Interviewer: The target is a PTS EIIA type-4 domain-containing protein from Pseudomonadota: MFCLRRCWLHYNACLVSKIKLLLFLLRPVKIQMSNAIKYVDDGDGVLTFVDSMASPAGYLMLSIMEKANVDVIGGVNLPMLCKVIEQRNQYPVEDLAKLARDEGRKAVIWRSP

The starting design is a 65-residue minibinder: MAAILAAFFASLSEDSEEDEELLRRALNSEDGSSFFFIFNISKKGKIFLRFGDKPYVKDLNKIRQ

Predicted starting complex, target first:
Amino acid sequence: MFCLRRCWLHYNACLVSKIKLLLFLLRPVKIQMSNAIKYVDDGDGVLTFVDSMASPAGYLMLSIMEKANVDVIGGVNLPMLCKVIEQRNQYPVEDLAKLARDEGRKAVIWRSP
Amino acid sequence: MAAILAAFFASLSEDSEEDEELLRRALNSEDGSSFFFIFNISKKGKIFLRFGDKPYVKDLNKIRQ
């Protein structure tokens, strides 16, 4: 009982230490992405895609959203990107994000034996 | 996944050297490496792409005209 509790507490402390190191190592990428958002932004907002919301890229962008006006879509696929590039001039960013999300959902296909 | 995304973005570029490097990075990252993909776009067509360790910056209006 005590041994398992001590191992669990030690494991959590090690995990927190590794997460802090990871965040420190990612600071240059966060700075780069913040600058990239400023470069891309025309005053109409920015739409961002990441591979998965529960990935390093996803967590990084969620952190950036706290201070920047960006919409983020995780779980990217090619139909989303095609839709956005095609329709970018016809909709504000919020509507473009909805169109991309809906297009990506349509592209998810299940086949079974 | 990495290879398919790299091919899509390479199709948007006029720089064959940059495209080749992008494709090679995508192929190398599929061997158990972390895949890191962020794509930013604005209404007027400026893009920023981070694919693995290398940023990629384009203006779609310049490339596709």

What is the site like?

Designer: The target offers a strand around Leu47 to Val50, hydrophobic helical surfaces, and loops bearing Asp42, Asp44 and Tyr91. Every structure and change in binding here is predicted, not measured. The starting design, our first incumbent, has no reliable docked position.

Interviewer: Suppose the binder carries phenylalanine 37 to proline, serine 42 to asparagine and proline 55 to alanine. Is it a poorer binder?

Designer: No, it is predicted to be about as good. Neither version docks convincingly, so the starting design stays.

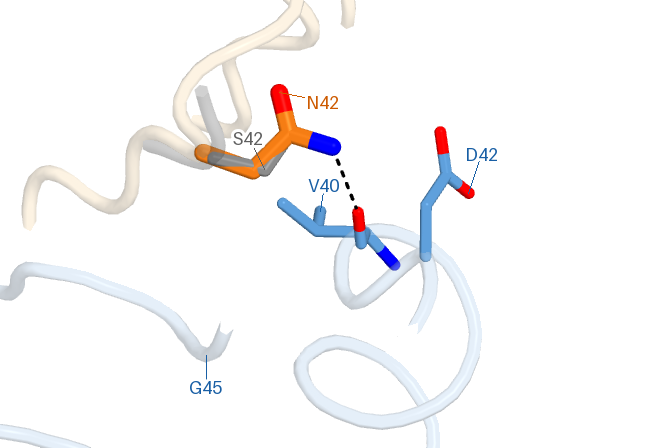
Serine 42 to asparagine near target Val40, Asp42 and Gly45, with the old side chain gray, the new orange and the target blue. Here and below, any dashes link polar atoms that lie close in one sampled model; a bond that most other predictions lack is treated as absent in the text.

Interviewer: True or false: asparagine 40 to arginine with isoleucine 41 to leucine weakens binding.

Designer: True, in the prediction. Both sit on the binder's first strand, but without a dependable pose, contacts cannot explain it.

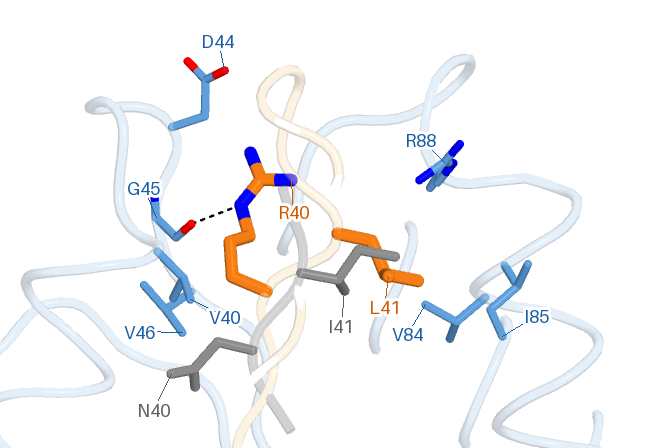
Asparagine 40 to arginine and isoleucine 41 to leucine near target Val46 and Val84, with the old binder overlaid.

Interviewer: Is the mutant with isoleucine 38 to tryptophan, lysine 44 to aspartate and lysine 46 to tryptophan an improvement?

Designer: No, a predicted regression. It adds bulk to the first and second strands and reverses a loop charge, and its placement remains uncertain.

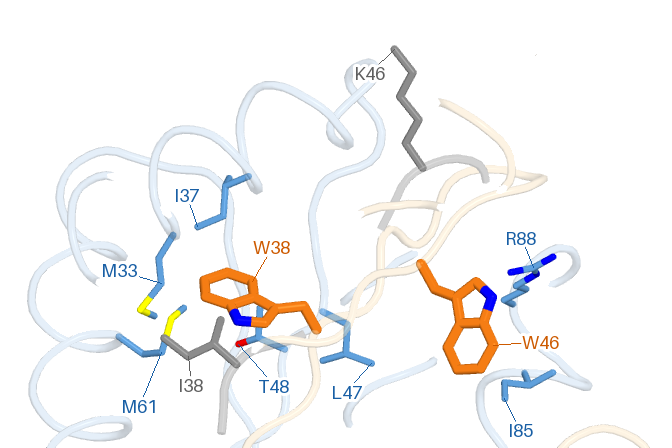
Isoleucine 38 and lysine 46 to tryptophan near target Met33 and Ile85, with the old binder overlaid.

Interviewer: Do phenylalanine 8 to glutamate, lysine 43 to glutamate and arginine 50 to methionine leave binding unchanged?

Designer: No, computed binding goes down. The binder becomes more negative, but there are still no trustworthy contacts to interpret.

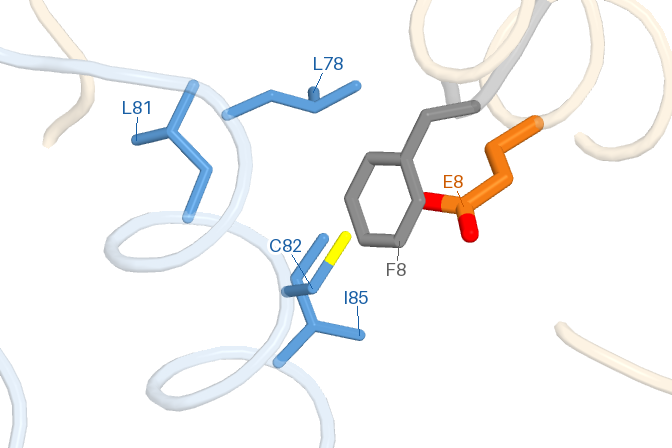
Phenylalanine 8 to glutamate near target Leu78, Leu81 and Ile85.

Interviewer: Do phenylalanine 39 to tyrosine, lysines 43 and 46 to leucine, and valine 57 to glycine reduce affinity?

Designer: Yes, predicted affinity falls. Glycine can loosen a strand, though this mutant is too poorly placed to reveal a cause.

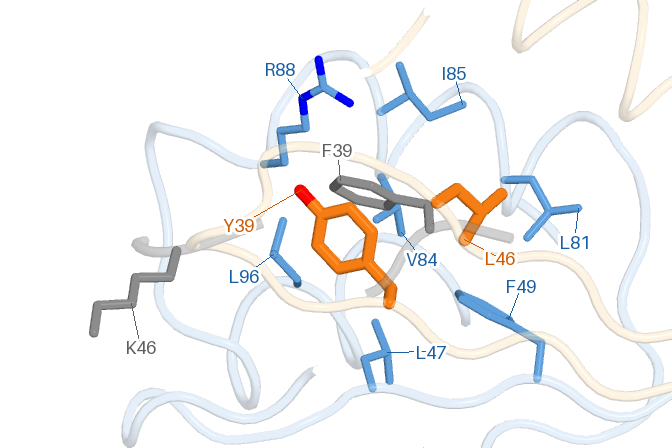
Phenylalanine 39 to tyrosine and lysine 46 to leucine near target Phe49 and Ile85.

Interviewer: What happens with phenylalanine 39 to leucine and lysine 43 to arginine?

Designer: Predicted binding improves greatly, and a definite pose appears. Binder Leu39 hydrogen-bonds backbone to backbone with target Phe49, pairing the strands. In the binder's loop, Arg43 forms a salt bridge with target Asp44 and hydrogen-bonds to the backbone of target Arg88, Asn89 and Tyr91. Arginine's broad, charged tip suits such a cluster of acceptors, although the substitutions share the credit. This becomes the incumbent.

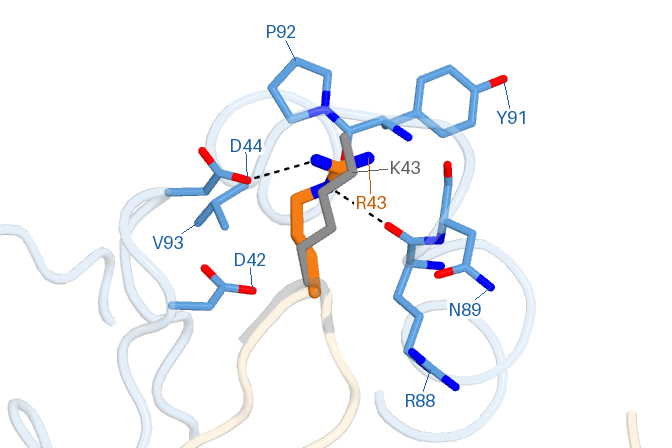
Lysine 43 to arginine among target Asp44, Arg88, Asn89 and Tyr91.

Interviewer: Suppose we add leucine 5 to phenylalanine, phenylalanine 36 to leucine and phenylalanine 37 to isoleucine. Is the binder poorer?

Designer: Yes, it is predicted to be poorer. Phe5, on the binder's first helix, gains target Leu78 and Leu81. Binder position 36 trades target Leu26 for Pro56 and Ala57, and position 37 trades target Val76 for Asp51. Binder Ile38 and Ile41 lose side-chain contact with target Val50 and Leu47, respectively, which may outweigh the gains.

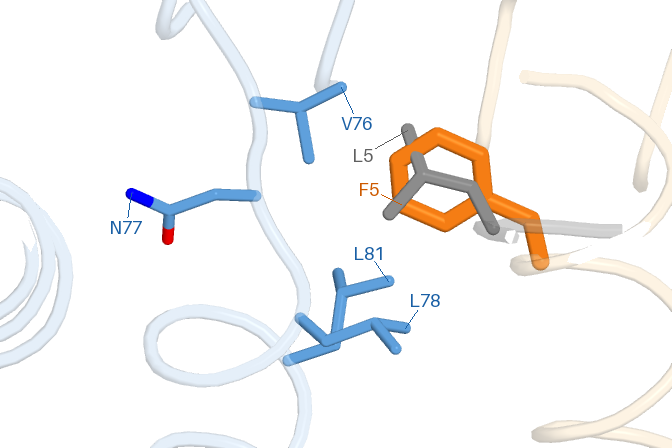
Leucine 5 to phenylalanine near target Val76, Leu78 and Leu81.

Interviewer: True or false: phenylalanine 8 to tyrosine, phenylalanine 37 to methionine and leucine 60 to phenylalanine weaken binding.

Designer: True, predicted binding is far weaker and the pose becomes unreliable. In the incumbent, Phe8 rests against target Leu78, Leu81, Cys82 and Ile85, and binder Leu60 also meets that isoleucine. An added hydroxyl or extra bulk may fit this greasy patch badly.

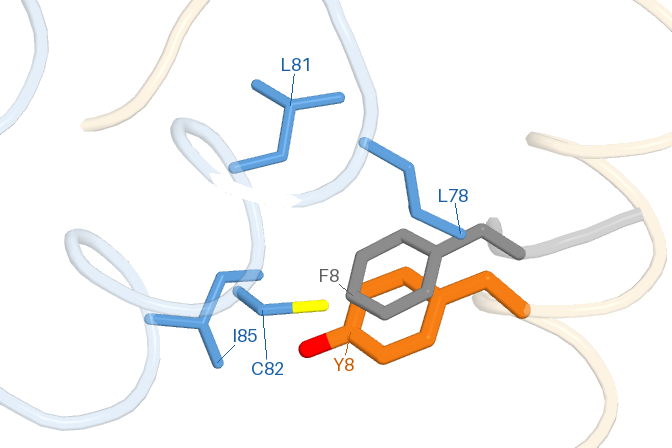
Phenylalanine 8 to tyrosine near target Leu78, Leu81, Cys82 and Ile85.

Interviewer: Do phenylalanine 37 to leucine, leucine 39 to lysine, lysine 44 to histidine and glutamine 65 to serine bring an improvement?

Designer: No, a large predicted regression, with no settled pose. Binder Lys39 would put a charge beside target Phe49, and the replaced Lys44 touches target Asp42 in the incumbent. Either substitution could matter.

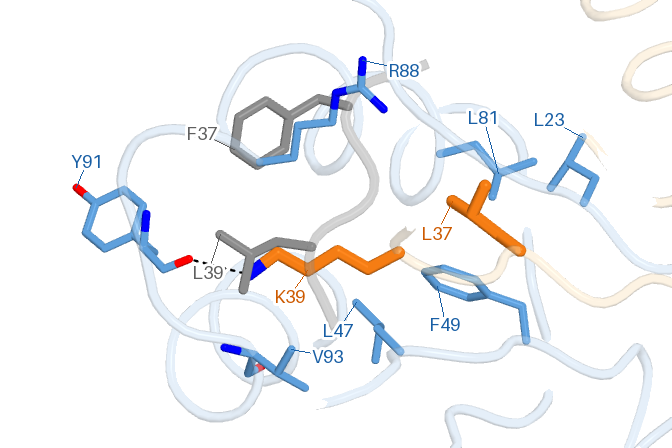
Leucine 39 to lysine and phenylalanine 37 to leucine near target Phe49 and Leu81.

Interviewer: Do isoleucine 41 to tyrosine and glutamine 65 to aspartate leave binding unchanged?

Designer: No, computed binding drops sharply and docking becomes uncertain. Binder Ile41 pairs its backbone with target Leu47 and nestles against target Val84, while binder Gln65 has no lasting contact. Crowding by tyrosine is the likelier explanation.

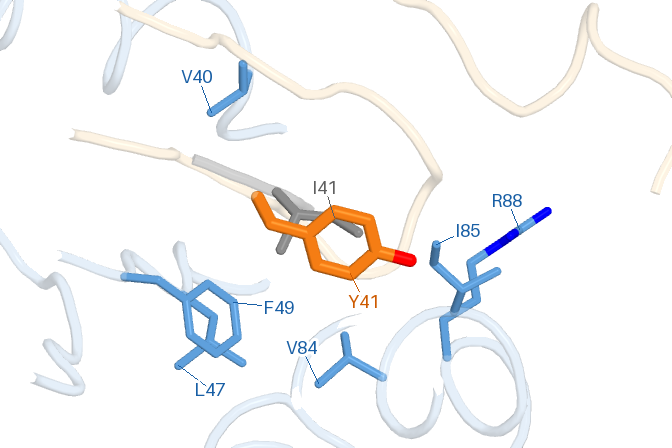
Isoleucine 41 to tyrosine near target Leu47, Phe49 and Val84.

Interviewer: Do leucine 39 to phenylalanine and glutamine 65 to phenylalanine reduce affinity?

Designer: Yes, predicted affinity decreases. Binder Phe39 keeps the backbone pairing and adds side-chain contact with target Phe49 and Leu81, while binder position 65 stays free. The contacts don't explain the decline, but the pose evidently survives without Leu39.

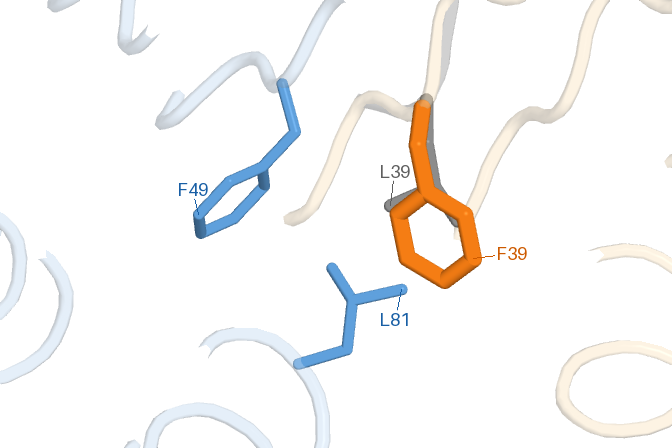
Leucine 39 to phenylalanine beside target Phe49 and Leu81.

Interviewer: What happens with phenylalanine 37 to isoleucine, asparagine 40 to leucine and arginine 43 to lysine?

Designer: Predicted binding improves, and all three carry forward. Binder Leu40 gives up asparagine's hydrogen bond to target Thr48 but reaches target Met33, Ala36 and Ile37. That hydrophobic fit plausibly offsets the salt bridge to target Asp44, which binder Lys43 lacks. The binder's own Ile37 leaves target Val76 and only grazes the site.

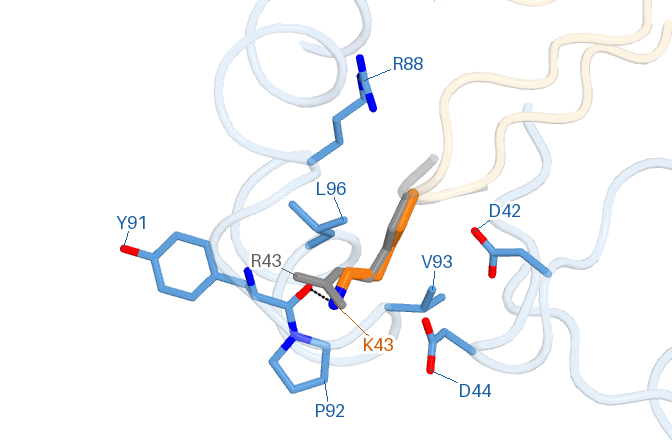
Arginine 43 to lysine near target Asp44, Arg88, Tyr91 and Val93.

Interviewer: Suppose phenylalanine 35 to tryptophan, isoleucine 38 to leucine, isoleucine 41 to methionine and lysine 43 to glutamate are present. Is the binder poorer?

Designer: Yes, far poorer in the prediction, with no credible pose. The first strand loses beta-branched residues, which favor strand geometry, and binder Glu43 might be repelled by target Asp44. The effects cannot be separated.

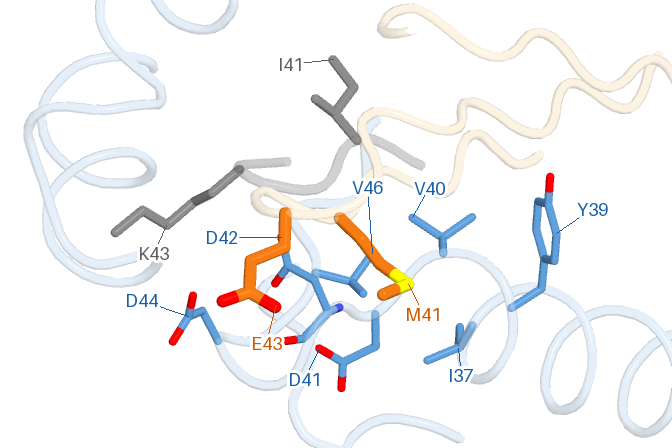
Isoleucine 41 to methionine and lysine 43 to glutamate, overlaid on the earlier pose near target Val40, Asp42 and Asp44.

Interviewer: True or false: isoleucine 38 to threonine, leucine 40 to glutamine and phenylalanine 48 to asparagine weaken binding.

Designer: True, predicted binding is much weaker. Binder Thr38 loses target Ala57 and Met61, binder Gln40 retains only target Val46 and Thr48, and Asn48, on the binder's second strand, loses target Met33. Polar side chains seem to leave this hydrophobic face poorly covered.

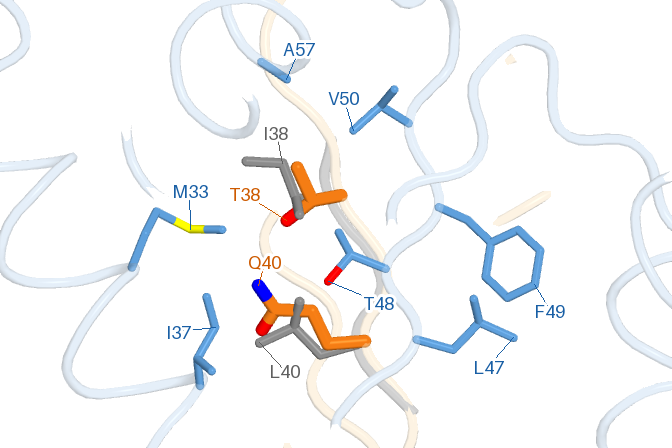
Leucine 40 to glutamine and isoleucine 38 to threonine near target Met33, Ile37 and Val50.

Interviewer: Is the mutant with leucine 27 to glutamate, phenylalanine 36 to leucine, lysine 43 to arginine and phenylalanine 48 to tyrosine an improvement?

Designer: Yes, a predicted improvement, and it becomes the incumbent. Binder Arg43 restores the salt bridge to target Asp44 and the wider hydrogen-bond network. Binder Tyr48 keeps target Met33 and Ala36 and adds Val40. Binder Leu36 sheds target Leu26, and binder position 27 stays off the interface. Arginine is a plausible contributor, but is not isolated.

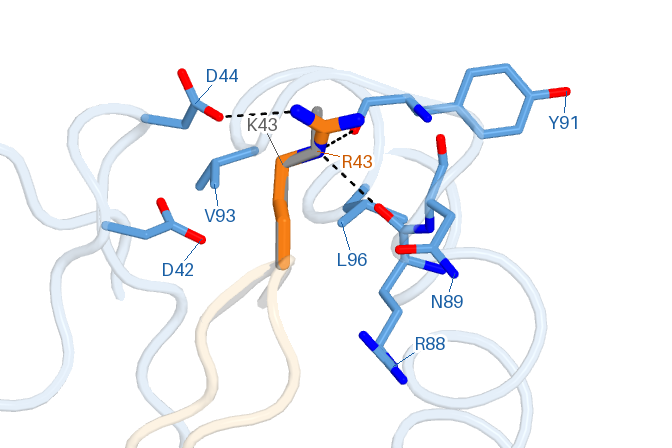
Lysine 43 to arginine among target Asp44, Arg88, Asn89 and Tyr91.

Interviewer: Do phenylalanine 8 to tyrosine, leucine 36 to methionine, lysine 44 to valine and tyrosine 48 to valine leave binding unchanged?

Designer: No, computed binding falls steeply. Binder Tyr8 loses target Leu81, binder Val48 loses target Met33, and binder Val44 has no charge to offer target Asp42. Binder Met36 trades target Val29 for Leu26 and Leu60, apparently without compensating.

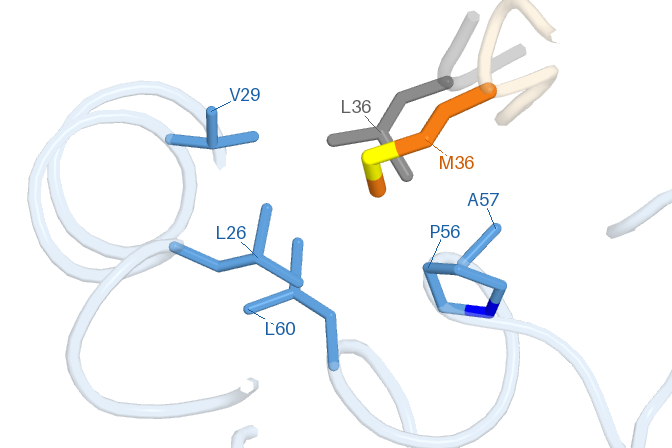
Leucine 36 to methionine near target Leu26, Val29 and Leu60.

Interviewer: Do isoleucine 41 to lysine and isoleucine 47 to valine reduce affinity?

Designer: Yes, predicted affinity plunges and the pose is no longer dependable. Binder Ile47 only brushes target Ile85, whereas binder Ile41 lies against target Phe49 and Val84. Burying a charge there is probably the greater cost.

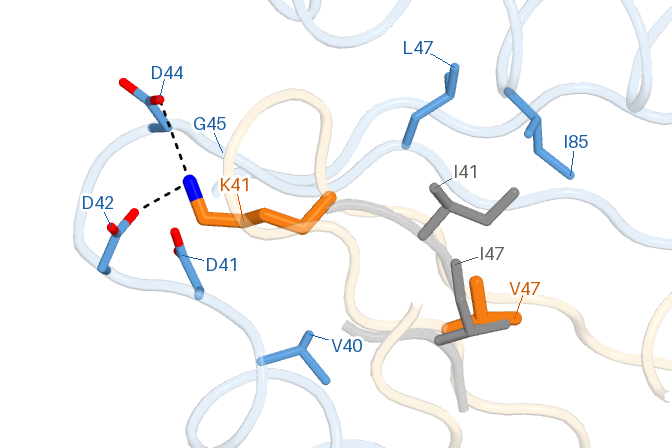
Isoleucine 41 to lysine and isoleucine 47 to valine near target Leu47 and Ile85.

Interviewer: What happens with leucine 36 to alanine, isoleucine 38 to serine, leucine 39 to valine and isoleucine 41 to lysine?

Designer: Predicted binding deteriorates badly, again without clear docking. Smaller binder side chains likely uncover target Val29, Met33 and Leu81, and lysine again replaces a hydrophobic anchor.

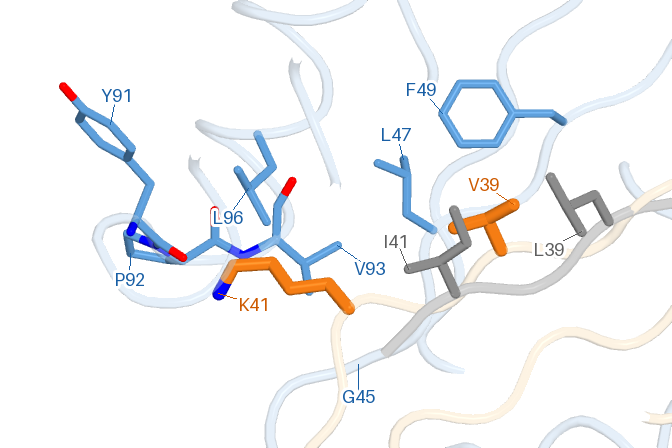
Isoleucine 41 to lysine and leucine 39 to valine, overlaid on the earlier pose near target Leu47 and Phe49.

Interviewer: Which design comes out best?

Designer: The incumbent carrying Glu27, Leu36, Ile37, Leu39, Leu40, Arg43 and Tyr48. It has a confident modelled interface and is predicted to bind far better than the start: MAAILAAFFASLSEDSEEDEELLRRAENSEDGSSFLIILLISRKGKIYLRFGDKPYVKDLNKIRQ

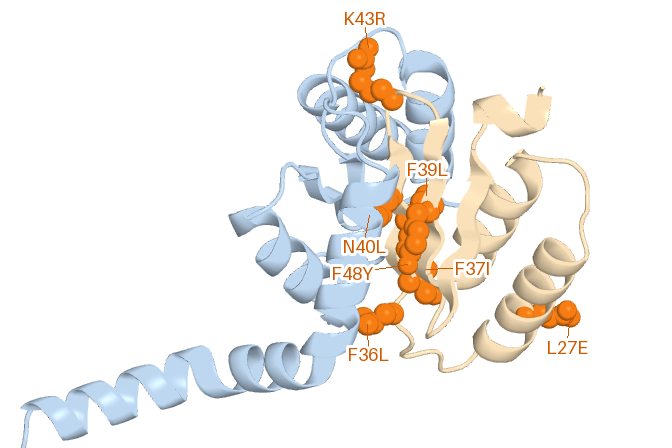
The final complex, target pale blue and binder pale orange, with side chains that differ from the start as orange spheres.

Interviewer: What does this target want from a binder?

Designer: The predictions favor a strand whose positions 39 and 41 pair with the backbone of target Phe49 and Leu47, with leucine at 39 and isoleucine at 41. Binder Ile38, Leu40 and an aromatic residue at 48 cover the hydrophobic face around target Met33, while binder Phe8 covers target Leu78, Leu81 and Ile85. In the binder's loop, they favor Arg43 toward target Asp44 and the neighboring backbone, and Lys44 beside target Asp42.

They disfavor charges at binder positions 39 and 41, small or polar residues at 38, 40 and 48, tyrosine at 8 or 41, and glutamate at 43. Since every mutant combines substitutions, these preferences remain inferences.